# Designing an antibody Fv against a bacterial integrase

The target is an integrase, or possibly one domain of it, from a Betaproteobacteria bacterium: MSRRRPKPVWERAYKGHVLWLGRQKLGKVSLAGEARYTWEAAGKAGATDDLDKAKKAVELAVLVADKQRDLFD

The starting Fv, with heavy (H:) and light (L:) chains each numbered sequentially: VH: EVQLVESGAEVVKPGASVKMSCKASGYDFSRKDLHWIKQTPGQGLEWIGAIFPDDGDTSYTQKFKVKATLTSDKSSSTAYMQLSSLTSEDSAVYFCARERRTDEEVKTYWGQGTSVTVSS VL: DIVMTQSPASLTVSLGQRATISCRASKSSSSDFSKEIHWYQQRPGQPPKLLIYLISNLASGVPARFNGSGSGTDFTLNIHPVEEEDAATYYCQHLGYPPFTFGSGTKLEIK

Predicted complex (target, then binder):
Amino acid sequence: MSRRRPKPVWERAYKGHVLWLGRQKLGKVSLAGEARYTWEAAGKAGATDDLDKAKKAVELAVLVADKQRDLFD
Amino acid sequence: EVQLVESGAEVVKPGASVKMSCKASGYDFSRKDLHWIKQTPGQGLEWIGAIFPDDGDTSYTQKFKVKATLTSDKSSSTAYMQLSSLTSEDSAVYFCARERRTDEEVKTYWGQGTSVTVSS
Amino acid sequence: DIVMTQSPASLTVSLGQRATISCRASKSSSSDFSKEIHWYQQRPGQPPKLLIYLISNLASGVPARFNGSGSGTDFTLNIHPVEEEDAATYYCQHLGYPPFTFGSGTKLEIK
Repeated sequence: MSRRRPKPVWERAYKGHVLWLGRQKLGKVSLAGEARYTWEAAGKAGATDDLDKAKKAVELAVLVADKQRDLFD
Repeated sequence: EVQLVESGAEVVKPGASVKMSCKASGYDFSRKDLHWIKQTPGQGLEWIGAIFPDDGDTSYTQKFKVKATLTSDKSSSTAYMQLSSLTSEDSAVYFCARERRTDEEVKTYWGQGTSVTVSS
Repeated sequence: DIVMTQSPASLTVSLGQRATISCRASKSSSSDFSKEIHWYQQRPGQPPKLLIYLISNLASGVPARFNGSGSGTDFTLNIHPVEEEDAATYYCQHLGYPPFTFGSGTKLEIK
């Protein structure tokens, strides 16, 4: 019987989004001002004017830090 | 099942403070922000603020930034709101609420409200 | 802060007819937040109940006679046909960026 691995899930928080793997917070995106997002994950951080780019930056930082690259299949 | 149970009604004097609670169950309390909403009698809803219990981060509507203080206790899964320097304008029902949003649905969960009456 | 202007403040509708409630945001946010509009129903003595999320999606258990629509800054809740149980107060809410402001409410009465 194979066991499916839990996958990271984005959840909305009060002014941003948090990436969760179960109870572990992997990273977050915060709205830092009008059309400005900051993100942080895996010891890295950045900023962008686009939510999707911020989310992808978090996911990439997590992927690079995690040698098991199937977290986001 | 998700439940939010708020503390009981308060009758308080002007100038005092009151601290109400919202006990959460049925989900991981630290993982999701909890919101507080004021409703005056016969009037609309006002968003007061939110707390993210994971790190204690808060956000407030400017009007409430001095009036309200949001805290939480992860070990008891309880959020708190303190209102200071009470006046008759603070007489209201106060709700705690959360949103659950997944790819498939959005749900909201609300406490039953805490009634605060400020009277001399 | 985004101000949600809701109209009318009060509405009386005959059983079986259409109730139309509008909500206008004081400014349009970016595409990331332009869809962050919810509608709530509140019966006396109860907390609000989610009816419509993200402009037009019915919440679980909400009858199809409720319909949400809109774009930009203008949003509408329609109830058709209106039934006796729909007598309540209705609120819109913007959830794009804090503060998450509500409209002032519309009290619906059935005659």

Every structure here is computed, and every effect on binding is judged from those models rather than measured.

## CDR-L1 and the target's His17

What does one added hydroxyl do in CDR-L1, through the substitution L:F33Y? Predicted affinity is higher, and this design becomes the parent on which further steps build. L:Phe33 rests against the target's Leu31 alone, whereas L:Tyr33 packs against Arg12, Leu31 and Tyr37 and hydrogen-bonds to His17. The hydroxyl plausibly anchors the ring among these target side chains. Elsewhere, H:Asp55 gains a salt bridge to the target's Lys25.

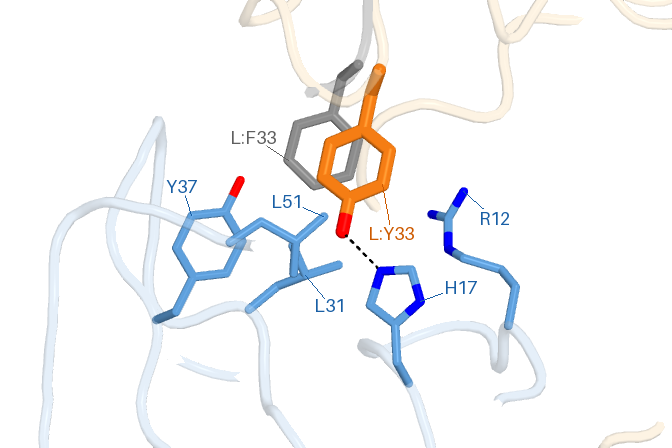
L:F33Y, with the old side chain in gray, the new one in orange, and target residues Arg12, His17, Leu31, Tyr37 and Leu51 in blue. Dashes in these pictures mark polar contacts in a single prediction; the text counts only contacts that most of the models share.

## The loops around the target's Arg12 and Tyr14

What if H:D33T in CDR-H1 is paired with L:Y33L? The pair scores far below the parent. There, H:Asp33 lies against the target's Ala13 and Tyr14 and hydrogen-bonds to the Tyr14 backbone. Threonine lacks its carboxylate, and leucine cannot make the bond from L:Tyr33 to His17. Either loss could matter, but the variant cannot be placed reliably on the target.

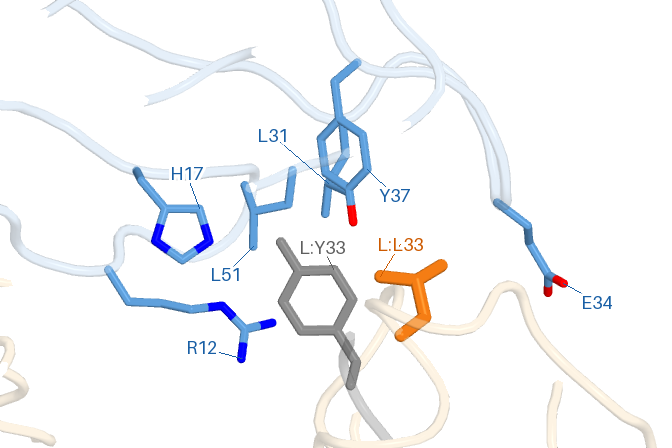
L:Y33L among target residues Arg12, His17, Leu31 and Tyr37.

How does a charge reversal, H:D33R, fare alongside H:T58S in CDR-H2? Predicted affinity is much lower, and no dependable complex emerges. H:Thr58 bonds to the target's Tyr14 through its own backbone, which serine could also do. Suspicion therefore falls on the long arginine replacing a short hydrogen-bond acceptor, although this step does not separate the two.

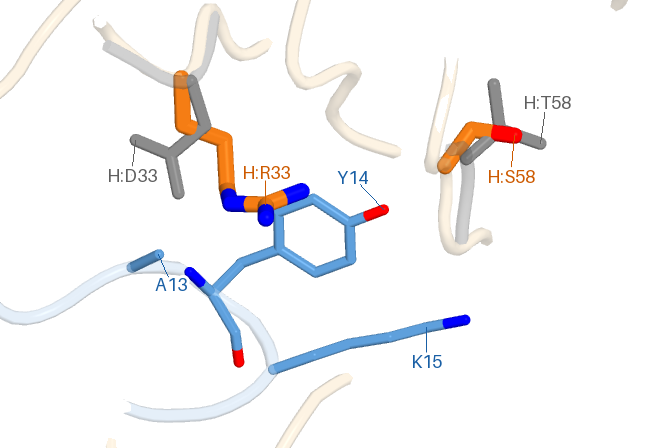
H:D33R and H:T58S laid onto the parent's pose, beside target Ala13, Tyr14 and Lys15.

What about two aromatic rings, H:D33F in CDR-H1 and H:A50W in CDR-H2? This design scores far below the parent. Both original side chains are small and already touch the target's Tyr14. Two large rings may crowd that spot, and phenylalanine cannot keep the aspartate's hydrogen bond, but the modelled arrangement is too uncertain to confirm either explanation.

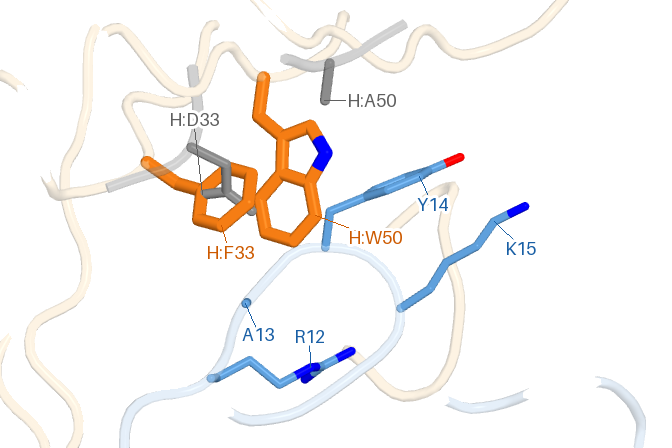
H:D33F and H:A50W with target Arg12, Ala13, Tyr14 and Lys15.

What happens when H:D33R comes with L:Y97E in CDR-L3? Predicted affinity is far lower, with no trustworthy binding geometry. In the parent, L:Tyr97 covers the target's Leu31, Gly33 and Glu34 and bonds to the Gly33 backbone. Glutamate might be repelled by Glu34, but the simultaneous loss of H:Asp33 leaves its share unknown.

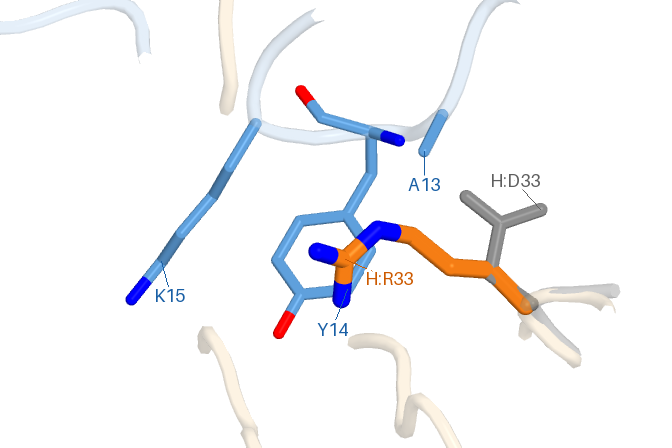
H:D33R superimposed on the parent's pose, near target Ala13, Tyr14 and Lys15.

Does shortening a CDR-L3 side chain by L:L95V make a difference? It scores about level with the parent, which is retained. L:Leu95 hydrogen-bonds to the target's Arg12 through its backbone. Valine only grazes Arg12, and L:Tyr97 loses its packing against Gly33. The leucine side chain itself seems to contribute little.

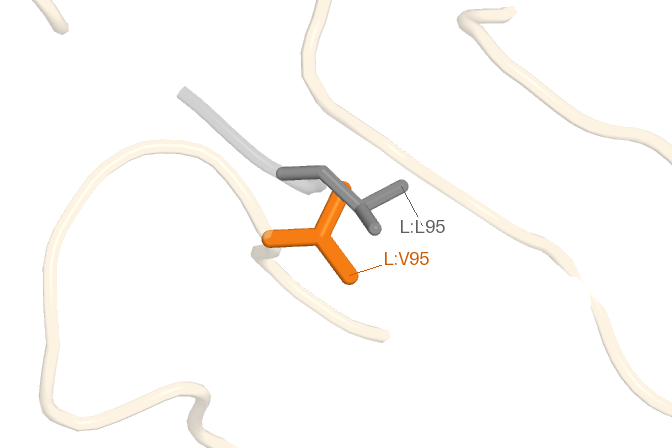
L:L95V, with no target residue near enough to draw.

What follows when H:R31H in CDR-H1 and H:D57Y in CDR-H2 exchange charges for rings? Predicted affinity is lower. H:His31 keeps arginine's contact with the target's Trp20 but loses the salt bridge to Glu11 and the bond to the Gly22 backbone. H:Tyr57 packs against the target's Tyr14 and Lys15 and keeps a backbone bond to Tyr14, but gives up aspartate's other Tyr14 bond and its Lys15 salt bridge.

Nearby, H:Phe52 shifts from Val18 and Trp20 to Tyr14, and H:Asp55 parts from Lys25. The new packing apparently fails to repay the lost polar contacts, though neither substitution can be blamed alone.

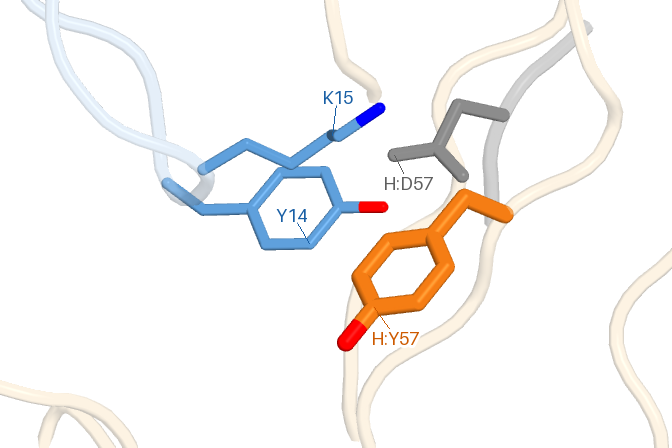
H:D57Y beside target Tyr14 and Lys15.

And what does H:D33I do on its own? It scores below the parent, and its position on the target is unresolved. Isoleucine could in principle pack against Ala13 and Tyr14, but its branched hydrocarbon cannot bond to the target's backbone. This single substitution supports the inference that the small, polar aspartate matters in itself.

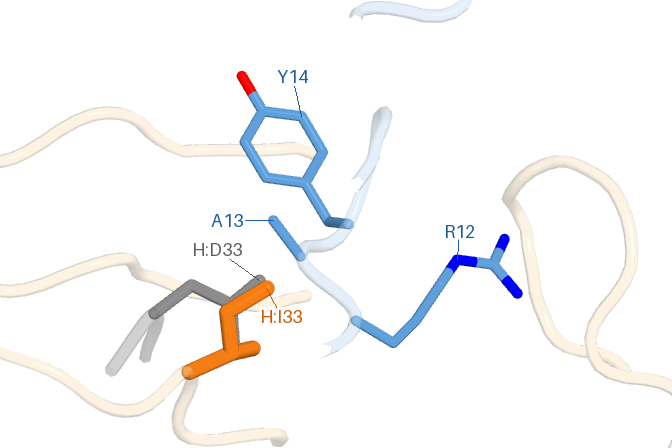
H:D33I with target Arg12, Ala13 and Tyr14.

How does CDR-L3 respond when L:F100K replaces a ring with a flexible cation? Predicted affinity is essentially unchanged, so the parent stays. Lysine touches the target's Tyr14 as phenylalanine does, presumably through its methylene groups. H:His35 and H:Trp47 also gain contact with Tyr14, and H:Ser59 bonds to Lys15. These gains may offset H:Phe52 leaving Val18 and Trp20 and H:Asp55 leaving Lys25.

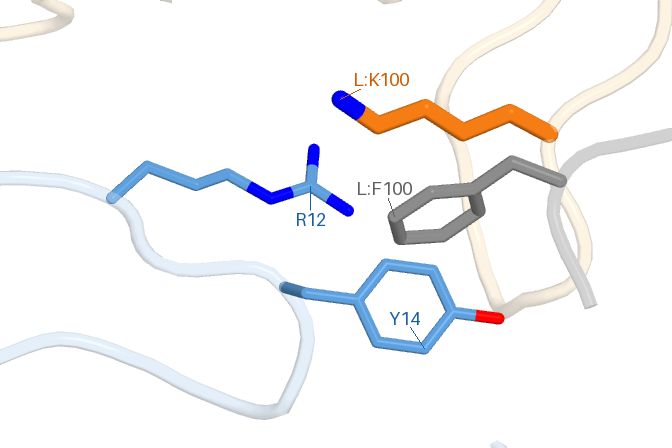
L:F100K next to target Arg12 and Tyr14.

## The charged side chains of CDR-H1

Does an acid's length matter, as in H:D28E? The variant scores on a par with the parent and is not kept. Both acids form a salt bridge with the target's Arg23, and glutamate adds some packing against it. The charge pairing seems to tolerate either reach.

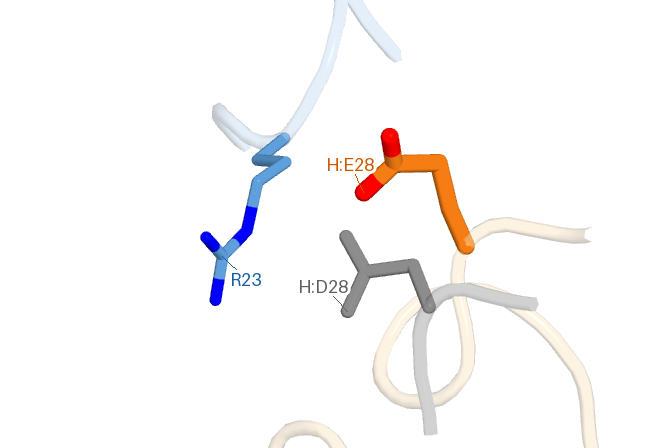
H:D28E and target Arg23.

What about trading one base for another with H:R31K? Predicted affinity holds about steady, and arginine stays. Lysine preserves the salt bridge to the target's Glu11 and the packing against Trp20, but drops the bond to the Gly22 backbone, while L:Tyr33 picks up Leu51. A positive charge on a long aliphatic stem appears sufficient here.

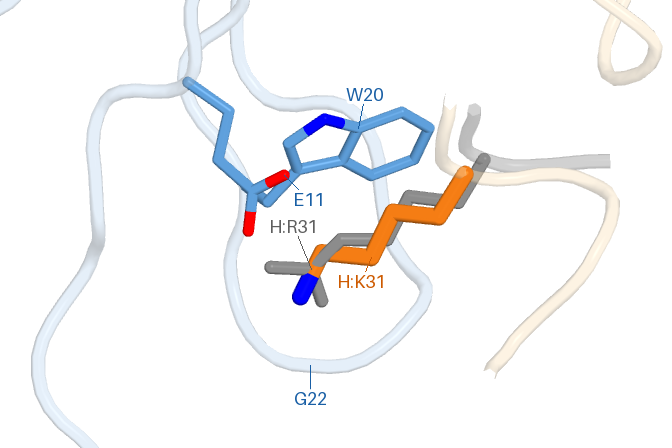
H:R31K with target Glu11, Trp20 and Gly22.

## The light chain around the target's Leu31 and Tyr37

What comes of combining H:I51L in CDR-H2 with the reversion L:Y33F? The result scores below the parent. Either residue at H:51 only brushes the target's Tyr14. L:Phe33, however, retains just Leu31, giving up Arg12, Tyr37 and the His17 bond, and other binder contacts with Val18, Lys25 and Leu51 disappear. Since this mirrors the first step, the missing hydroxyl is the likelier cause.

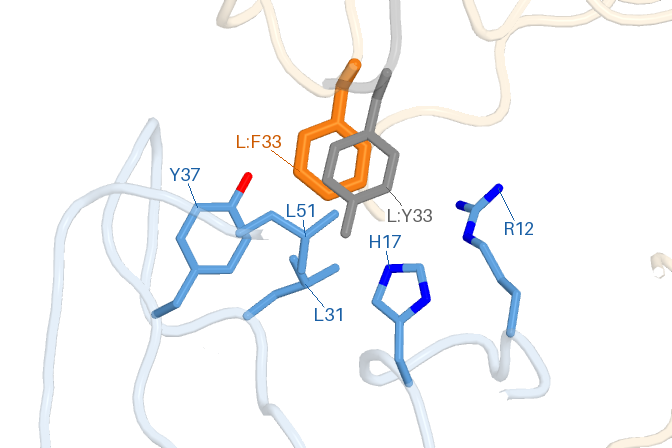
L:Y33F among target Arg12, His17, Leu31, Tyr37 and Leu51.

Next door in CDR-L1, how does the hydrophobic substitution L:D32M fare? Predicted affinity is lower. L:Asp32 hydrogen-bonds to the target's Tyr37 and touches Leu51, whereas methionine lies against Ala35 and Tyr37 without that bond. Nonpolar contact seems a poor replacement for a good hydrogen-bond acceptor here.

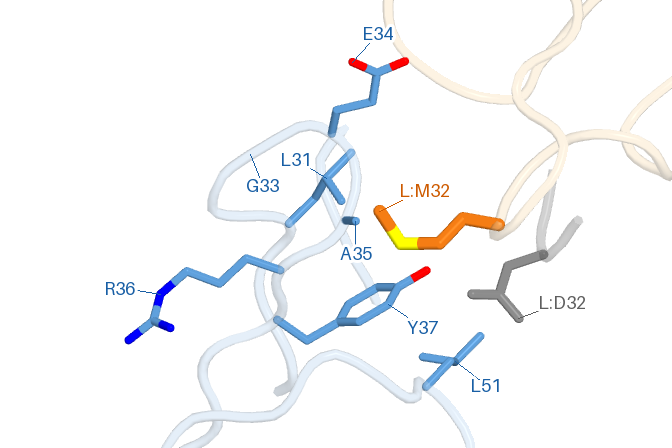
L:D32M with nearby target residues including Ala35, Tyr37 and Leu51.

What if L:Y33L is joined by L:P98K in CDR-L3? Together they score far below the parent, and the model finds no convincing fit. Leucine removes the ring and hydroxyl that engage the target around His17. Lysine replaces a proline that rests on the target's Tyr14 and may hold its loop in shape. Their effects cannot be told apart.

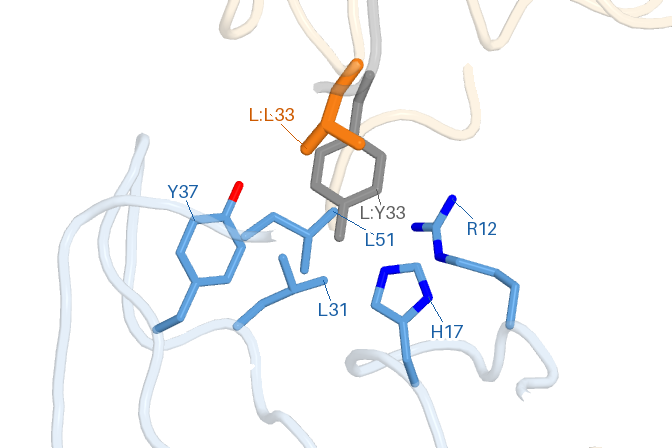
L:Y33L placed on the parent's pose, with target Arg12, His17, Leu31, Tyr37 and Leu51.

How much changes with L:Y97K alone? Predicted affinity hardly moves, and the parent is kept. Tyrosine's packing against the target's Leu31, Gly33 and Glu34 dwindles to glancing contact, and its bond to the Gly33 backbone goes. A residue can evidently look well engaged yet add little, and the contacts do not reveal why.

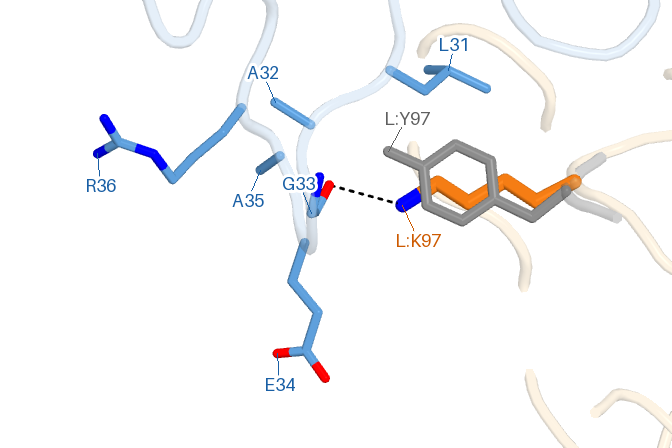
L:Y97K beside the target stretch from Leu31 to Arg36.

## CDR-H2 and CDR-L3 along the target's Glu11 to Tyr14

What does a more flexible side chain, H:I51M, do in CDR-H2? It scores much the same as the parent and is not carried forward. Methionine, like isoleucine, scarcely reaches the target's Tyr14, suggesting that this position has little direct role in recognition.

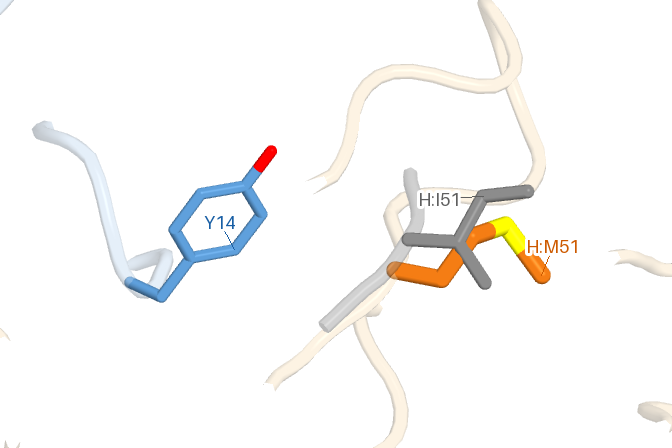
H:I51M near target Tyr14.

What happens when L:L95K puts a positive charge into CDR-L3? Predicted affinity is higher, making this the new parent. Lysine forms the same backbone bond to the target's Arg12 as leucine, so its own contacts do not explain the gain.

The differences lie in the heavy chain. H:Arg100 takes over the Glu11 salt bridge from H:Arg31, H:Lys32 packs against Glu11, and H:Arg101 bonds backbone to backbone with Arg12, while H:Phe52 leaves Val18 and Trp20. The Fv may settle differently, bringing CDR-H3 against this target strand.

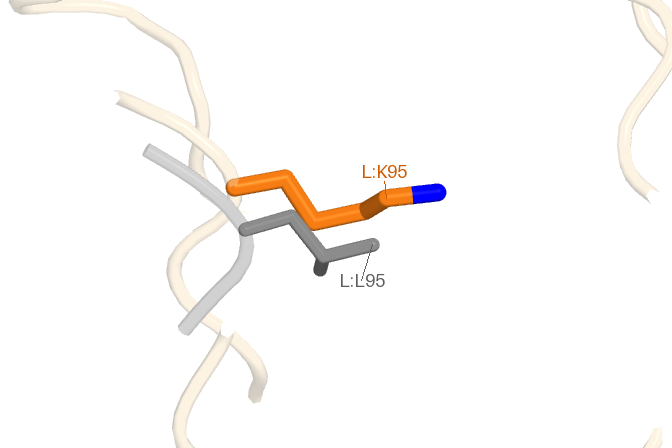
L:L95K, with no target residue within drawing distance.

How do two enlarged aromatics fare, H:F52Y in CDR-H2 and L:F100W in CDR-L3? The pair scores above the parent, and both are kept. L:Trp100 covers the target's Ala13 as well as the Tyr14 that phenylalanine reaches. H:Tyr52 exchanges a faint contact with Tyr14 for faint ones with Val18, Trp20 and Lys25.

Around them, H:His35 and the framework residue H:Trp47 close against Tyr14, and L:Pro98 reaches Leu31, while H:Asp33 loses its Tyr14 packing and H:Asp57 its Tyr14 bonds. A fuller aromatic enclosure of Tyr14 could explain the gain, but neither substitution is tested alone.

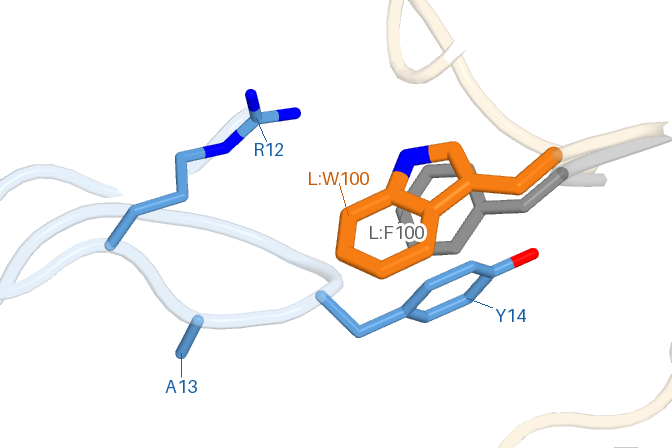
L:F100W with target Arg12, Ala13 and Tyr14.

## The interface as a whole

The best design carries L:F33Y, L:L95K, L:F100W and H:F52Y. It scores far above the start, and its interface is predicted with moderate confidence.

Its sequence is: VH: EVQLVESGAEVVKPGASVKMSCKASGYDFSRKDLHWIKQTPGQGLEWIGAIYPDDGDTSYTQKFKVKATLTSDKSSSTAYMQLSSLTSEDSAVYFCARERRTDEEVKTYWGQGTSVTVSS VL: DIVMTQSPASLTVSLGQRATISCRASKSSSSDYSKEIHWYQQRPGQPPKLLIYLISNLASGVPARFNGSGSGTDFTLNIHPVEEEDAATYYCQHKGYPPWTFGSGTKLEIK

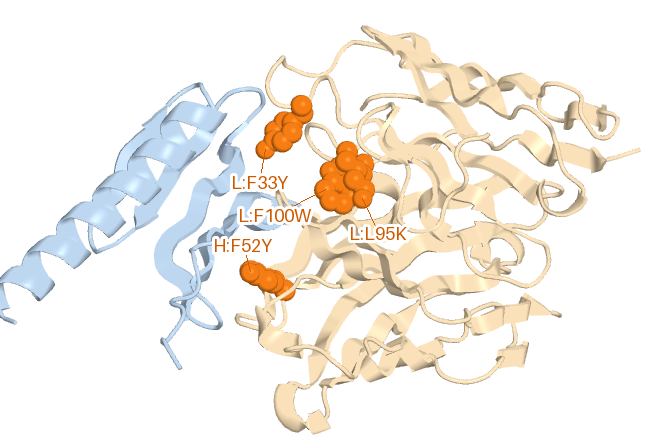
The whole final complex, with the target in pale blue, the binder in pale orange, and side chains that differ from the start as orange spheres.

So what does this target want from a binder? The predictions favor a close grip on its segment from Glu11 to Tyr14. Rings suit Tyr14, which is surrounded by L:Trp100, L:Pro98, H:His35 and H:Trp47, while the small acceptor H:Asp33 bonds to its backbone. Complementary charges line the site: H:Arg31 and H:Arg100 meet Glu11, L:Glu36 meets Arg12, and either acid at H:28 meets Arg23. Lysine is favored at L:95, apparently indirectly.

In CDR-L1, the models prefer tyrosine at L:33, for packing plus a bond to the target's His17, and aspartate at L:32 for a bond to Tyr37. There is more latitude at H:51 and L:97. The predictions argue against placing hydrophobic or bulky residues at H:33, removing the hydroxyl or ring at L:33, and trading the polar contact at L:32 for packing alone.